# Mutating an antibody Fv against a HicA family toxin

The target is the toxin component of a bacterial toxin-antitoxin system, from the HicA family.

Target sequence: MAQIDKLIRKAIENPKNVRFSELCKLCEYSGMVLRQGDGSHKVYTRKEPPAFSLSLQEKDGMAKAYQVRQLINKLIELELIR

Starting Fv, numbered sequentially along each chain: VH: QVQLQESGPGLVKPSETLSLTCTVSGGSVDSDWVNWGWIRQPPGKGLEWIGSIDVDRITKYNPSLKSRVTISVDTSKNQFSLKMNSMTAADTAVYYCARQKTIIKDGGPILRLDYFDYWGQGTLVTVSS VL: QSALTQPPSVSGAPGQRVAISCTGSSANINPRNNVHWYQQLPRTAPKLLIYGSSYRASGVPDRFSGSQSGTSASLVITGLQPEDEADYFCQSYDSSLKADVFGTGTKVTVL

In silico complex, binder last:
Amino acid sequence: MAQIDKLIRKAIENPKNVRFSELCKLCEYSGMVLRQGDGSHKVYTRKEPPAFSLSLQEKDGMAKAYQVRQLINKLIELELIR
Amino acid sequence: QVQLQESGPGLVKPSETLSLTCTVSGGSVDSDWVNWGWIRQPPGKGLEWIGSIDVDRITKYNPSLKSRVTISVDTSKNQFSLKMNSMTAADTAVYYCARQKTIIKDGGPILRLDYFDYWGQGTLVTVSS
Amino acid sequence: QSALTQPPSVSGAPGQRVAISCTGSSANINPRNNVHWYQQLPRTAPKLLIYGSSYRASGVPDRFSGSQSGTSASLVITGLQPEDEADYFCQSYDSSLKADVFGTGTKVTVL
């Protein structure tokens, strides 16, 4: 729990400095499951309402900043972080 | 400290397209958790939000204007711009660019507040034949 | 029909208290959609005064305060000063319109 809270704060403070594995963890925290993809491209899906999917792409071990922002915005919208 | 400055023509003919540019200094147009917005004020009247654009180039527009508004960013010049087509006399106004903060995490809870914290000085645009 | 309604004007003598209401709806004033306030001095750009319904922006004197209750918000100026003569606007996000909306504006006159 302390580690995941640090990841959320890191993602908000500097979306450009989030590792791809860290973004995947945040998706799992939000109740999403991996539906398809390998290595550098993964699709996470939340089936519980409200349902949504995120397509994630790795670059050199890092997450793409806009995908980090998409997840954070969704978590705030769903009131899953405060 | 972030500063914003509008530039563009002060006079536009009816039916023509308005093109305004906002130059950002003391910060980046690619900053996280901000929107770059345009707001206008007809002489002697209130403020009307026109639209905004974020770091991911996602735009939002006032529904009453969206059919004729385009907002864009030029990262190389650290600028964002407004184009509004089909101008009429009703569009005569002072046009402001402004920065909108979206998330506050001031050591406390994470809050989404969406307020305009820095404004340009405004530029009068008159639509006249 | 404006989404956020303010009285057109209020007035007070120096040192007095004035209050400006901002009346909205559940679509634009609620626990998720807070109200922000701007001061516009004559012939100048608007300036952020209050954000998040009650937080003062940097450099704003303590005599300005804000609050939100139900579908309404209020800006209060105590100890009214001649330099407070300006137009004041509220602003929030309207979830139904999916747009930022400004209030109709209030002119404060110092007598």
């Amino acid at each position: 729990m302390a580690q995941i809270d640090k990841l959320i704060r890191k993602a908000i403070e500097n979306p450009k400095n989030v590792r791809f594995s860290e973004l995947c963890k945040l998706c799992e925290y939000s109740g999403m499951v991996l539906r398809q993809g390998d290595g550098s491209h993964k699709v996470y899906t939340r089936k519980e309402p409200p349902a949504f999917s995120l397509s994630l792409q790795e670059k050199d071990g890092m997450a793409k900043a806009y995908q980090v922002r998409q997840l954070i915005n969704k978590l705030i919208e769903l009131e899953l972080i405060r | 400290q972030v500063q914003l400055q509008e530039s563009g023509p002060g006079l536009v003919k009816p039916s023509e397209t308005l093109s305004l540019t906002c130059t950002v200094s003391g910060g980046s147009v690619d900053s996280d958790w901000v929107n770059w917005g345009w707001i206008r004020q007809p002489p002697g009247k209130g403020l009307e939000w026109i639209g905004s654009i974020d770091v991911d180039r996602i735009t939002k527009y006032n529904p009453s204007l969206k059919s004729r508004v385009t907002i864009s960013v030029d990262t190389s010049k650290n600028q964002f711009s407004l184009k509004m087509n089909s101008m009429t006399a009703a569009d005569t106004a002072v046009y402001y660019c402004a920065r909108q903060k979206t998330i506050i995490k001031d050591g406390g809870p994470i809050l989404r507040l969406d307020y305009f914290d820095y404004w340009g000085q405004g530029t009068l645009v008159t639509v006249s034949s | 029909q404006s989404a956020l309604t303010q009285p057109p004007s209020v007035s007070g003598a120096p040192g007095q208290r004035v209050a400006i209401s901002c009346t909205g709806s559940s679509a634009n004033i609620n626990p998720r959609n807070n109200v922000h306030w701007y001061q516009q001095l004559p012939r100048t750009a608007p300036k952020l005064l209050i954000y998040g319904s009650s937080y003062r922006a940097s450099g704003v004197p303590d005599r300005f305060s804000g609050s939100q209750s139900g579908t309404s918000a209020s800006l209060v100026i105590t100890g009214l000063q001649p330099e407070d003569e300006a137009d004041y606007f509220c602003q929030s996000y309207d979830s139904s319109l999916k747009a930022d909306v400004f209030g109709t504006g209030t002119k404060v006159t110092v007598l």

All structures and binding outcomes here come from computed predictions, not from measurements.

## Heavy D32E

Heavy D32E gives a poorer predicted binder than the starting design, which remains the reference. The aspartate, in CDR-H1, rests against target P15 and forms a salt bridge with target R69. Glutamate keeps the charge and adds a methylene group, yet the variant cannot be placed reliably on the target. In this setting, preserving the charge is apparently not enough.

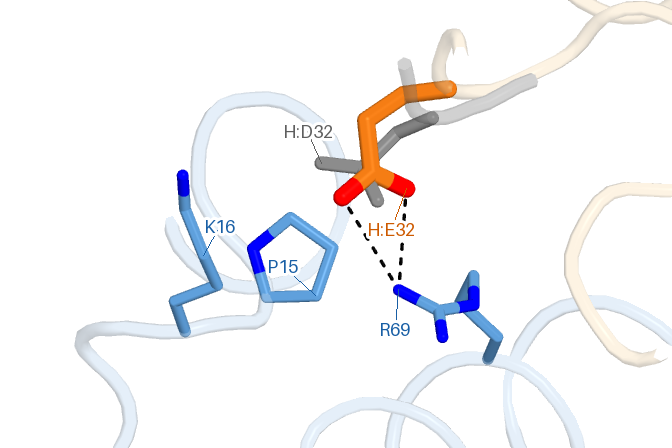
Heavy D32E beside target P15, K16 and R69, with the old side chain in gray, the new one in orange and target residues in blue. The close-ups each come from a single predicted structure, whose polar contacts are dashed; the discussion ignores those that don't recur across predictions.

## Heavy V55E + heavy I110Y

With heavy V55E + I110Y, the modelled interaction gets much weaker, and the reference stays. Heavy V55 in CDR-H2 lies against target R69. Heavy I110 in CDR-H3 contacts target I12, I76 and R82, and its backbone hydrogen bonds to that of R82. The variant has no dependable pose. Tyrosine may be too bulky for this patch, or glutamate may replace the valine's packing poorly, but the two effects cannot be separated.

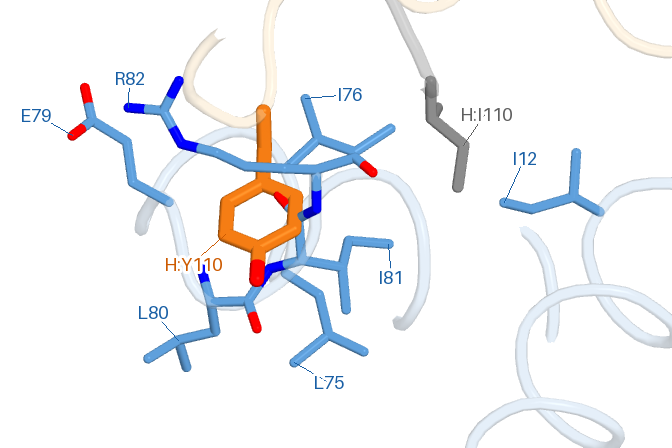
Heavy I110Y, laid onto the reference pose, among target I12, I76, I81, R82 and their neighbours.

## Heavy K101H + heavy D106R

Predicted binding is about the same after heavy K101H + D106R, and neither mutation is kept. These CDR-H3 positions make no lasting contact with the target before or after, which may explain why even a charge reversal is tolerated. Heavy R112 picks up packing against target I76 without a clear overall benefit.

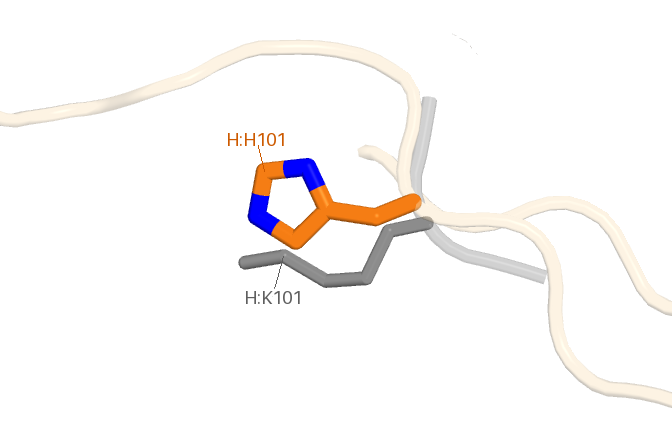
Heavy K101H, with no target residue near enough to be drawn.

## Heavy D114E

Heavy D114E makes a far poorer predicted binder and is discarded. This CDR-H3 aspartate has no stable target contact, yet lengthening it leaves the binding mode uncertain. The contacts do not explain the loss; an effect on the loop's shape is one possibility.

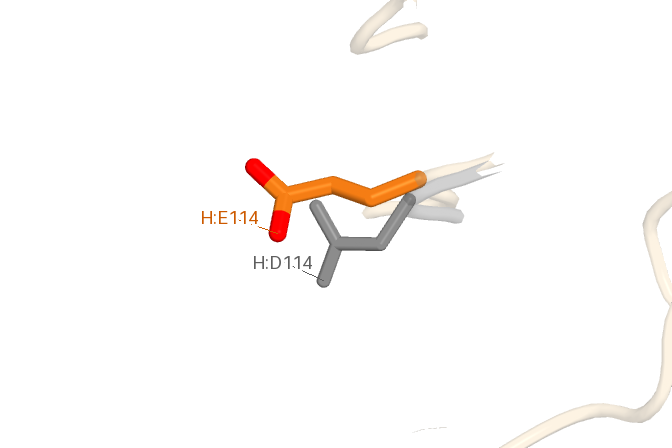
Heavy D114E, laid onto the reference pose, with no target residue within drawing distance.

## Heavy S31E + heavy P109L

The pair heavy S31E + P109L leaves the modelled interaction essentially unchanged, so the reference stands. Heavy position 31 in CDR-H1 holds no steady contact with either side chain. In CDR-H3, leucine gives up the proline's glancing contact with target R82, and heavy K105 stops packing against target I12. Neither contact seems essential.

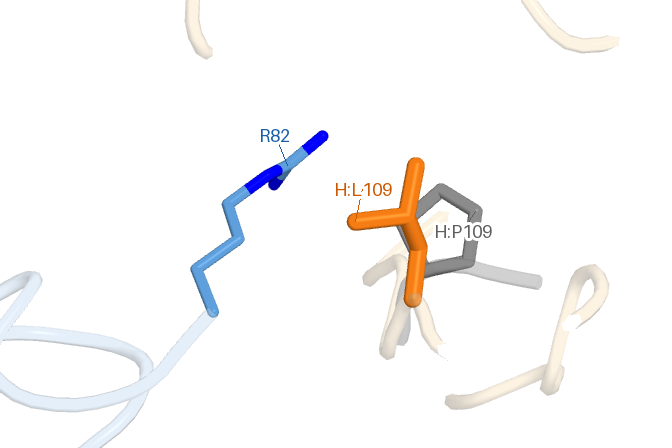
Heavy P109L near target R82.

## Heavy G108E + heavy P109I

Heavy G108E + P109I is neither a better nor a poorer predicted binder, and it is not carried forward. The new CDR-H3 glutamate forms a salt bridge with target R9, which glycine only grazed, while heavy I109 brushes target R82 as proline did.

Elsewhere, heavy K105 gains a salt bridge with target E13, but leaves target I12 and approaches the like charge of target R9. Heavy R112 trades its hydrogen bond to target N73 for packing on target I76. These gains and losses plausibly cancel, so a new salt bridge has to be weighed against whatever shifts around it.

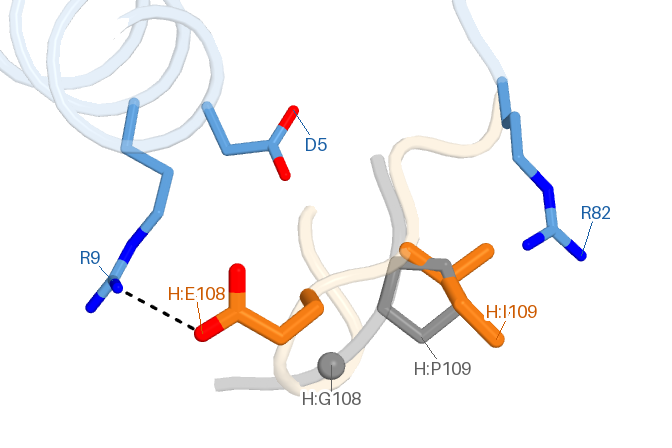
Heavy G108E + P109I near target D5, R9 and R82, with the reference laid onto the new pose.

## Heavy P109R

The modelled interaction gets stronger with heavy P109R, and this variant becomes the reference. Arginine, like proline, only skims target R82, and heavy K105 loses its packing against target I12, so the contacts offer no explanation. Leucine and isoleucine here brought no gain, which hints that more than the removal of proline is involved, although each came with a second mutation.

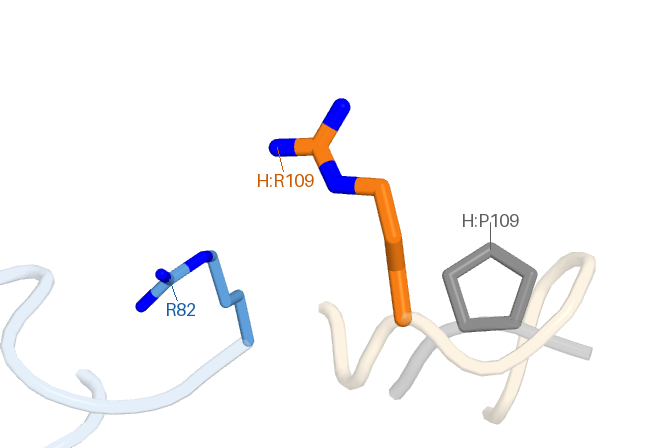
Heavy P109R near target R82.

## Heavy D56Q + heavy I110L

Combining heavy D56Q + I110L yields a much poorer predicted binder, and both are dropped. In the reference, heavy D56 in CDR-H2 lies against target Y66 and pairs with the charge of target R69, while heavy I110 covers target I12 and I76. No trustworthy pose emerges for the variant. Neutral glutamine cannot make a salt bridge, and leucine branches differently from isoleucine; either change could be responsible.

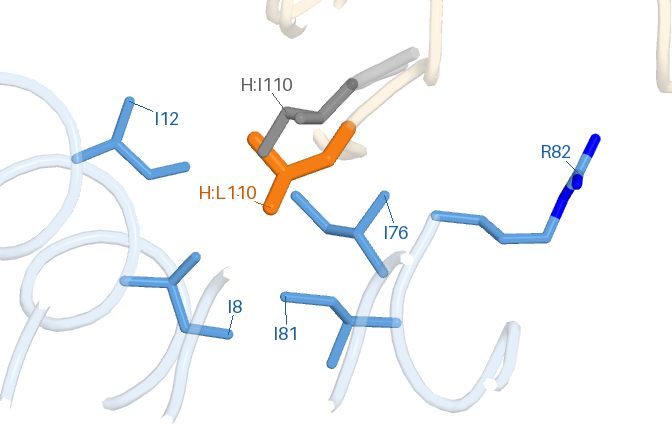
Heavy I110L among target I8, I12, I76, I81 and R82.

## Heavy D32E + heavy I110D

Heavy D32E + I110D greatly weakens the modelled interaction, leaving the reference in place. The variant's placement is too uncertain to show whether heavy position 32 still reaches target P15 and R69. At heavy position 110, aspartate would put a charge against the nonpolar target I12 and I76, which is usually costly. However, heavy D32E was already unfavorable alone, so the aspartate cannot take all the blame.

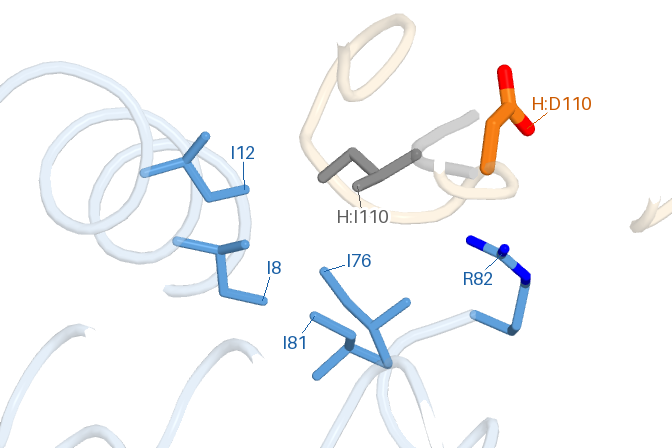
Heavy I110D among target I8, I12, I76, I81 and R82.

## Heavy K105I + light N30G

Heavy K105I + light N30G is a better predicted binder and takes over as the reference. Heavy K105 had no persistent target contact in the preceding reference, whereas isoleucine packs against R9, I12 and E13 along a target helix. A hydrophobic side chain can suit such a surface because even charged residues have nonpolar stems. Light position 30, in CDR-L1, makes no steady contact before or after. The new packing is the likelier source of the gain, though neither mutation is tested alone.

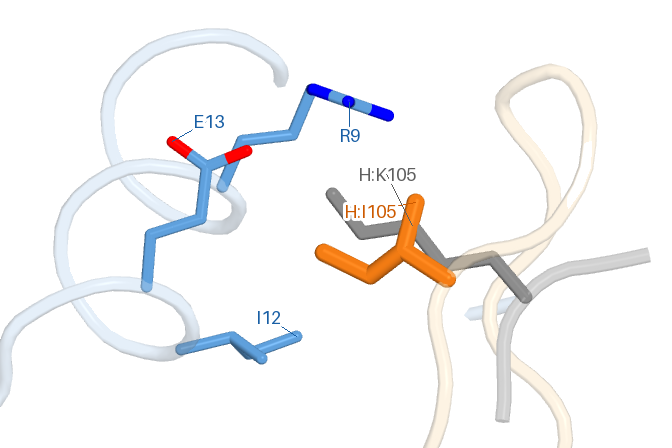
Heavy K105I beside target R9, I12 and E13.

## Heavy D56G + light R32H

After heavy D56G + light R32H, the modelled interaction is far weaker, and the pair is set aside. Glycine retains only marginal contact with target Y66 and R69, losing the aspartate's salt bridge, and heavy V55 also comes off R69. In CDR-L1, histidine still packs against target E79, but offers a hydrogen bond where arginine made a salt bridge.

New salt bridges join heavy D32 to target K16 and heavy D54 to target R69, and heavy I58 meets target Q70. They do not make up the loss, suggesting that the original arrangement of charges fits better.

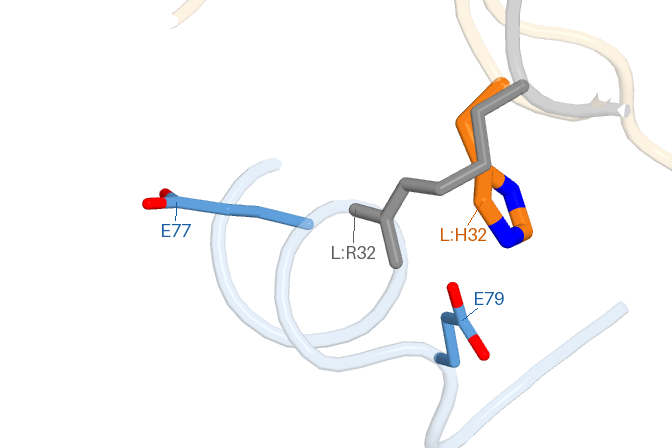
Light R32H beside target E77 and E79.

## Heavy D32W + heavy I110S

Heavy D32W + I110S produces a much poorer predicted binder, so the reference is unchanged. With no reliable pose, only the old contacts can guide an explanation. Tryptophan cannot replace the salt bridge from heavy D32 to target R69, and serine is probably too small and polar to cover target I12, I76 and R82 as heavy I110 does.

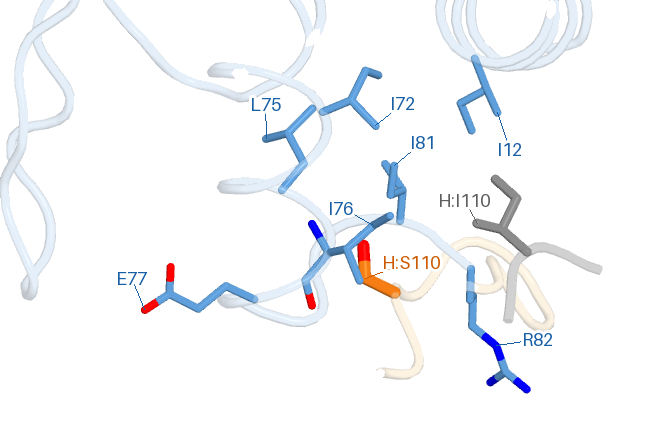
Heavy I110S, laid onto the reference pose, among target residues including I12, I72, I76, I81 and R82.

## Heavy D32G + heavy I105V

The modelled interaction gets weaker with heavy D32G + I105V, and neither is retained. Glycine gives up the contacts with target P15 and R69, and neighbouring heavy W33 also loses P15. Valine, a carbon smaller than isoleucine, only grazes target R9 and I12 and no longer reaches target E13. A new hydrogen bond from the heavy G108 backbone to target R9 appears insufficient to offset the trimming of both side chains.

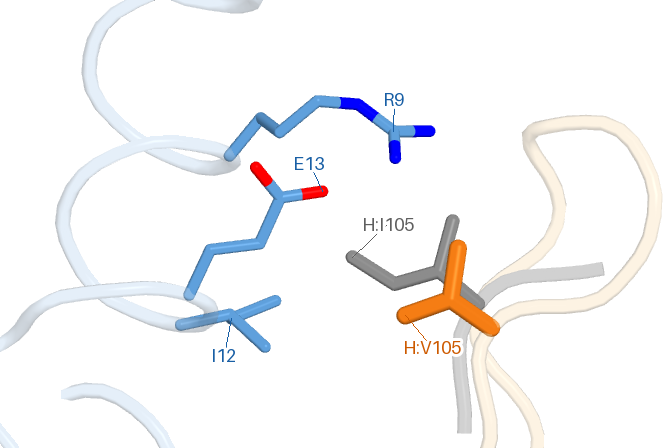
Heavy I105V beside target R9, I12 and E13.

## Heavy D32E + heavy V55I

Heavy D32E + V55I makes a better predicted binder, and both mutations enter the reference. The contacts are of the same kinds as before: heavy E32 rests on target P15 and forms a salt bridge with target R69, while heavy I55 packs against R69.

Heavy D32E alone weakened predicted binding in the starting design, so its surroundings seem to matter. The larger isoleucine may help seat target R69 where glutamate can meet it, but the mutations adopted in between could also contribute, and the glutamate may merely be tolerated.

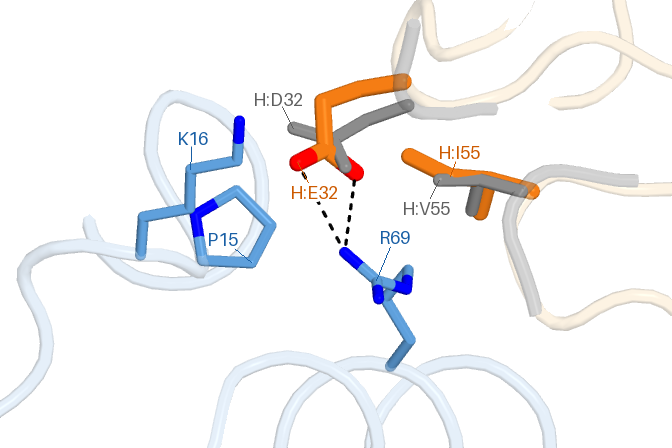
Heavy D32E + V55I with target P15, K16 and R69.

## Heavy I103L + heavy D114Y

With heavy I103L + D114Y in CDR-H3, the modelled interaction gets stronger, making this variant the reference. Leucine contacts target I76 as isoleucine did, and tyrosine, like the aspartate it replaces, has no steady target contact. The visible difference is that heavy I110 now also packs against target I81, perhaps through a small adjustment of the loop. Neither mutation can be credited alone. Given the earlier loss with heavy D114E, neither size nor charge by itself seems to describe what that position needs.

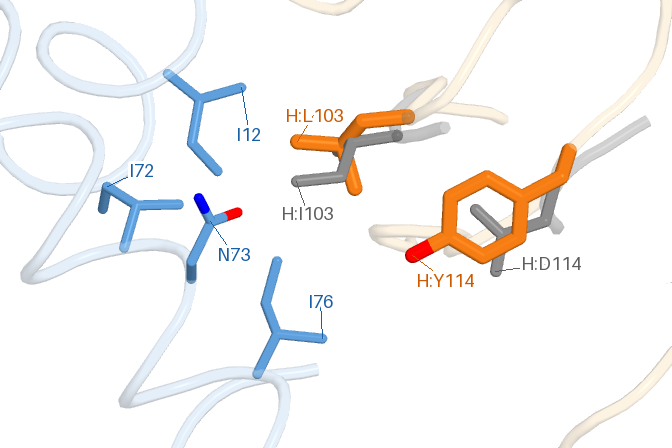
Heavy I103L + D114Y with target I12, I72, N73 and I76.

## Heavy E32L + heavy R112T

Heavy E32L + R112T is a far poorer predicted binder and is not adopted. Leucine stays against target P15 but loses the salt bridge to target R69. Threonine, in CDR-H3, stays against target I76 but loses the hydrogen bond to target N73. Heavy L103 also comes away from target I76, and heavy I110 from target I76 and R82. The lost polar contacts may therefore help to position the surrounding hydrophobic packing.

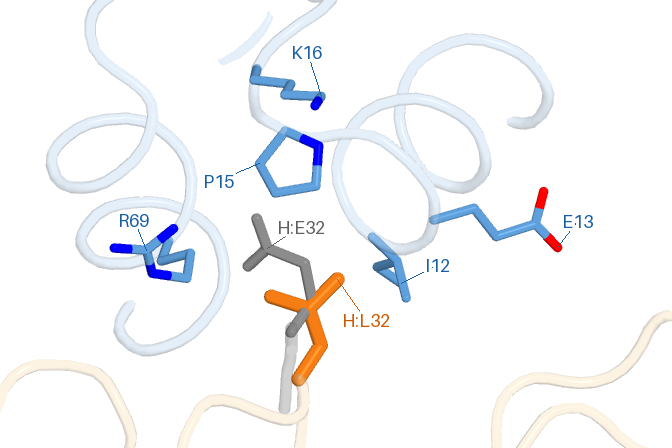
Heavy E32L with target I12, E13, P15, K16 and R69.

## The resulting design

The best design carries heavy D32E + V55I + I103L + K105I + P109R + D114Y and light N30G. It is a far better predicted binder than the starting Fv, and its interface is modelled with confidence.

Final sequence: VH: QVQLQESGPGLVKPSETLSLTCTVSGGSVDSEWVNWGWIRQPPGKGLEWIGSIDIDRITKYNPSLKSRVTISVDTSKNQFSLKMNSMTAADTAVYYCARQKTLIIDGGRILRLYYFDYWGQGTLVTVSS VL: QSALTQPPSVSGAPGQRVAISCTGSSANIGPRNNVHWYQQLPRTAPKLLIYGSSYRASGVPDRFSGSQSGTSASLVITGLQPEDEADYFCQSYDSSLKADVFGTGTKVTVL

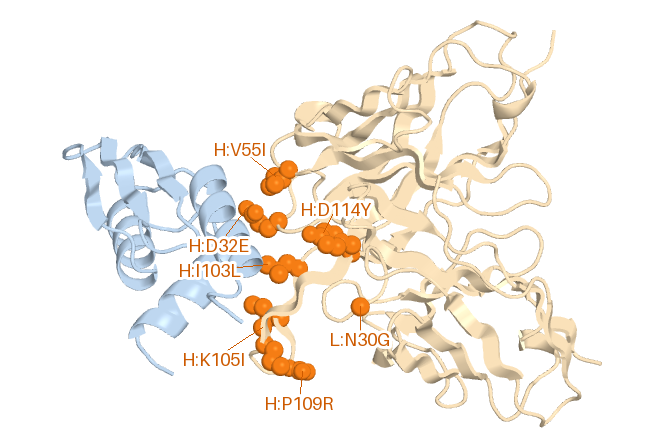
The whole final complex, with the target in pale blue, the binder in pale orange and side chains that differ from the start as orange spheres.

## What the predictions favor against this target

Around target R69, the predictions favor acidic side chains at heavy positions 32 and 56, which also pack against target P15 and Y66 respectively, with an aliphatic residue at heavy 55. Glutamate at heavy 32 fares well only in designs that also carry heavy I55. Heavy W33, never mutated, packs against target I12, R69 and I72 and hydrogen bonds to the I12 backbone.

In CDR-H3, they favor aliphatic side chains: heavy L103 against target I76, heavy I105 against target R9, and heavy I110 across target I12, I76, I81 and R82. Arginines supply further polar contacts, heavy R112 with target N73 and light R32 with target E79 and the backbone of target E77. Heavy R109 and Y114 belong to the favored design without any clear contact to explain their place.

The changes to avoid are removing the acid at heavy 32 or 56, replacing heavy I110, heavy R112 or light R32, and shrinking heavy I105. Every variant with one of these is a poorer predicted binder, although each contains two mutations, so the individual costs are inferred. Heavy D114E is also disfavored, a reminder that a conservative mutation with no target contact to lose can still sharply weaken predicted binding.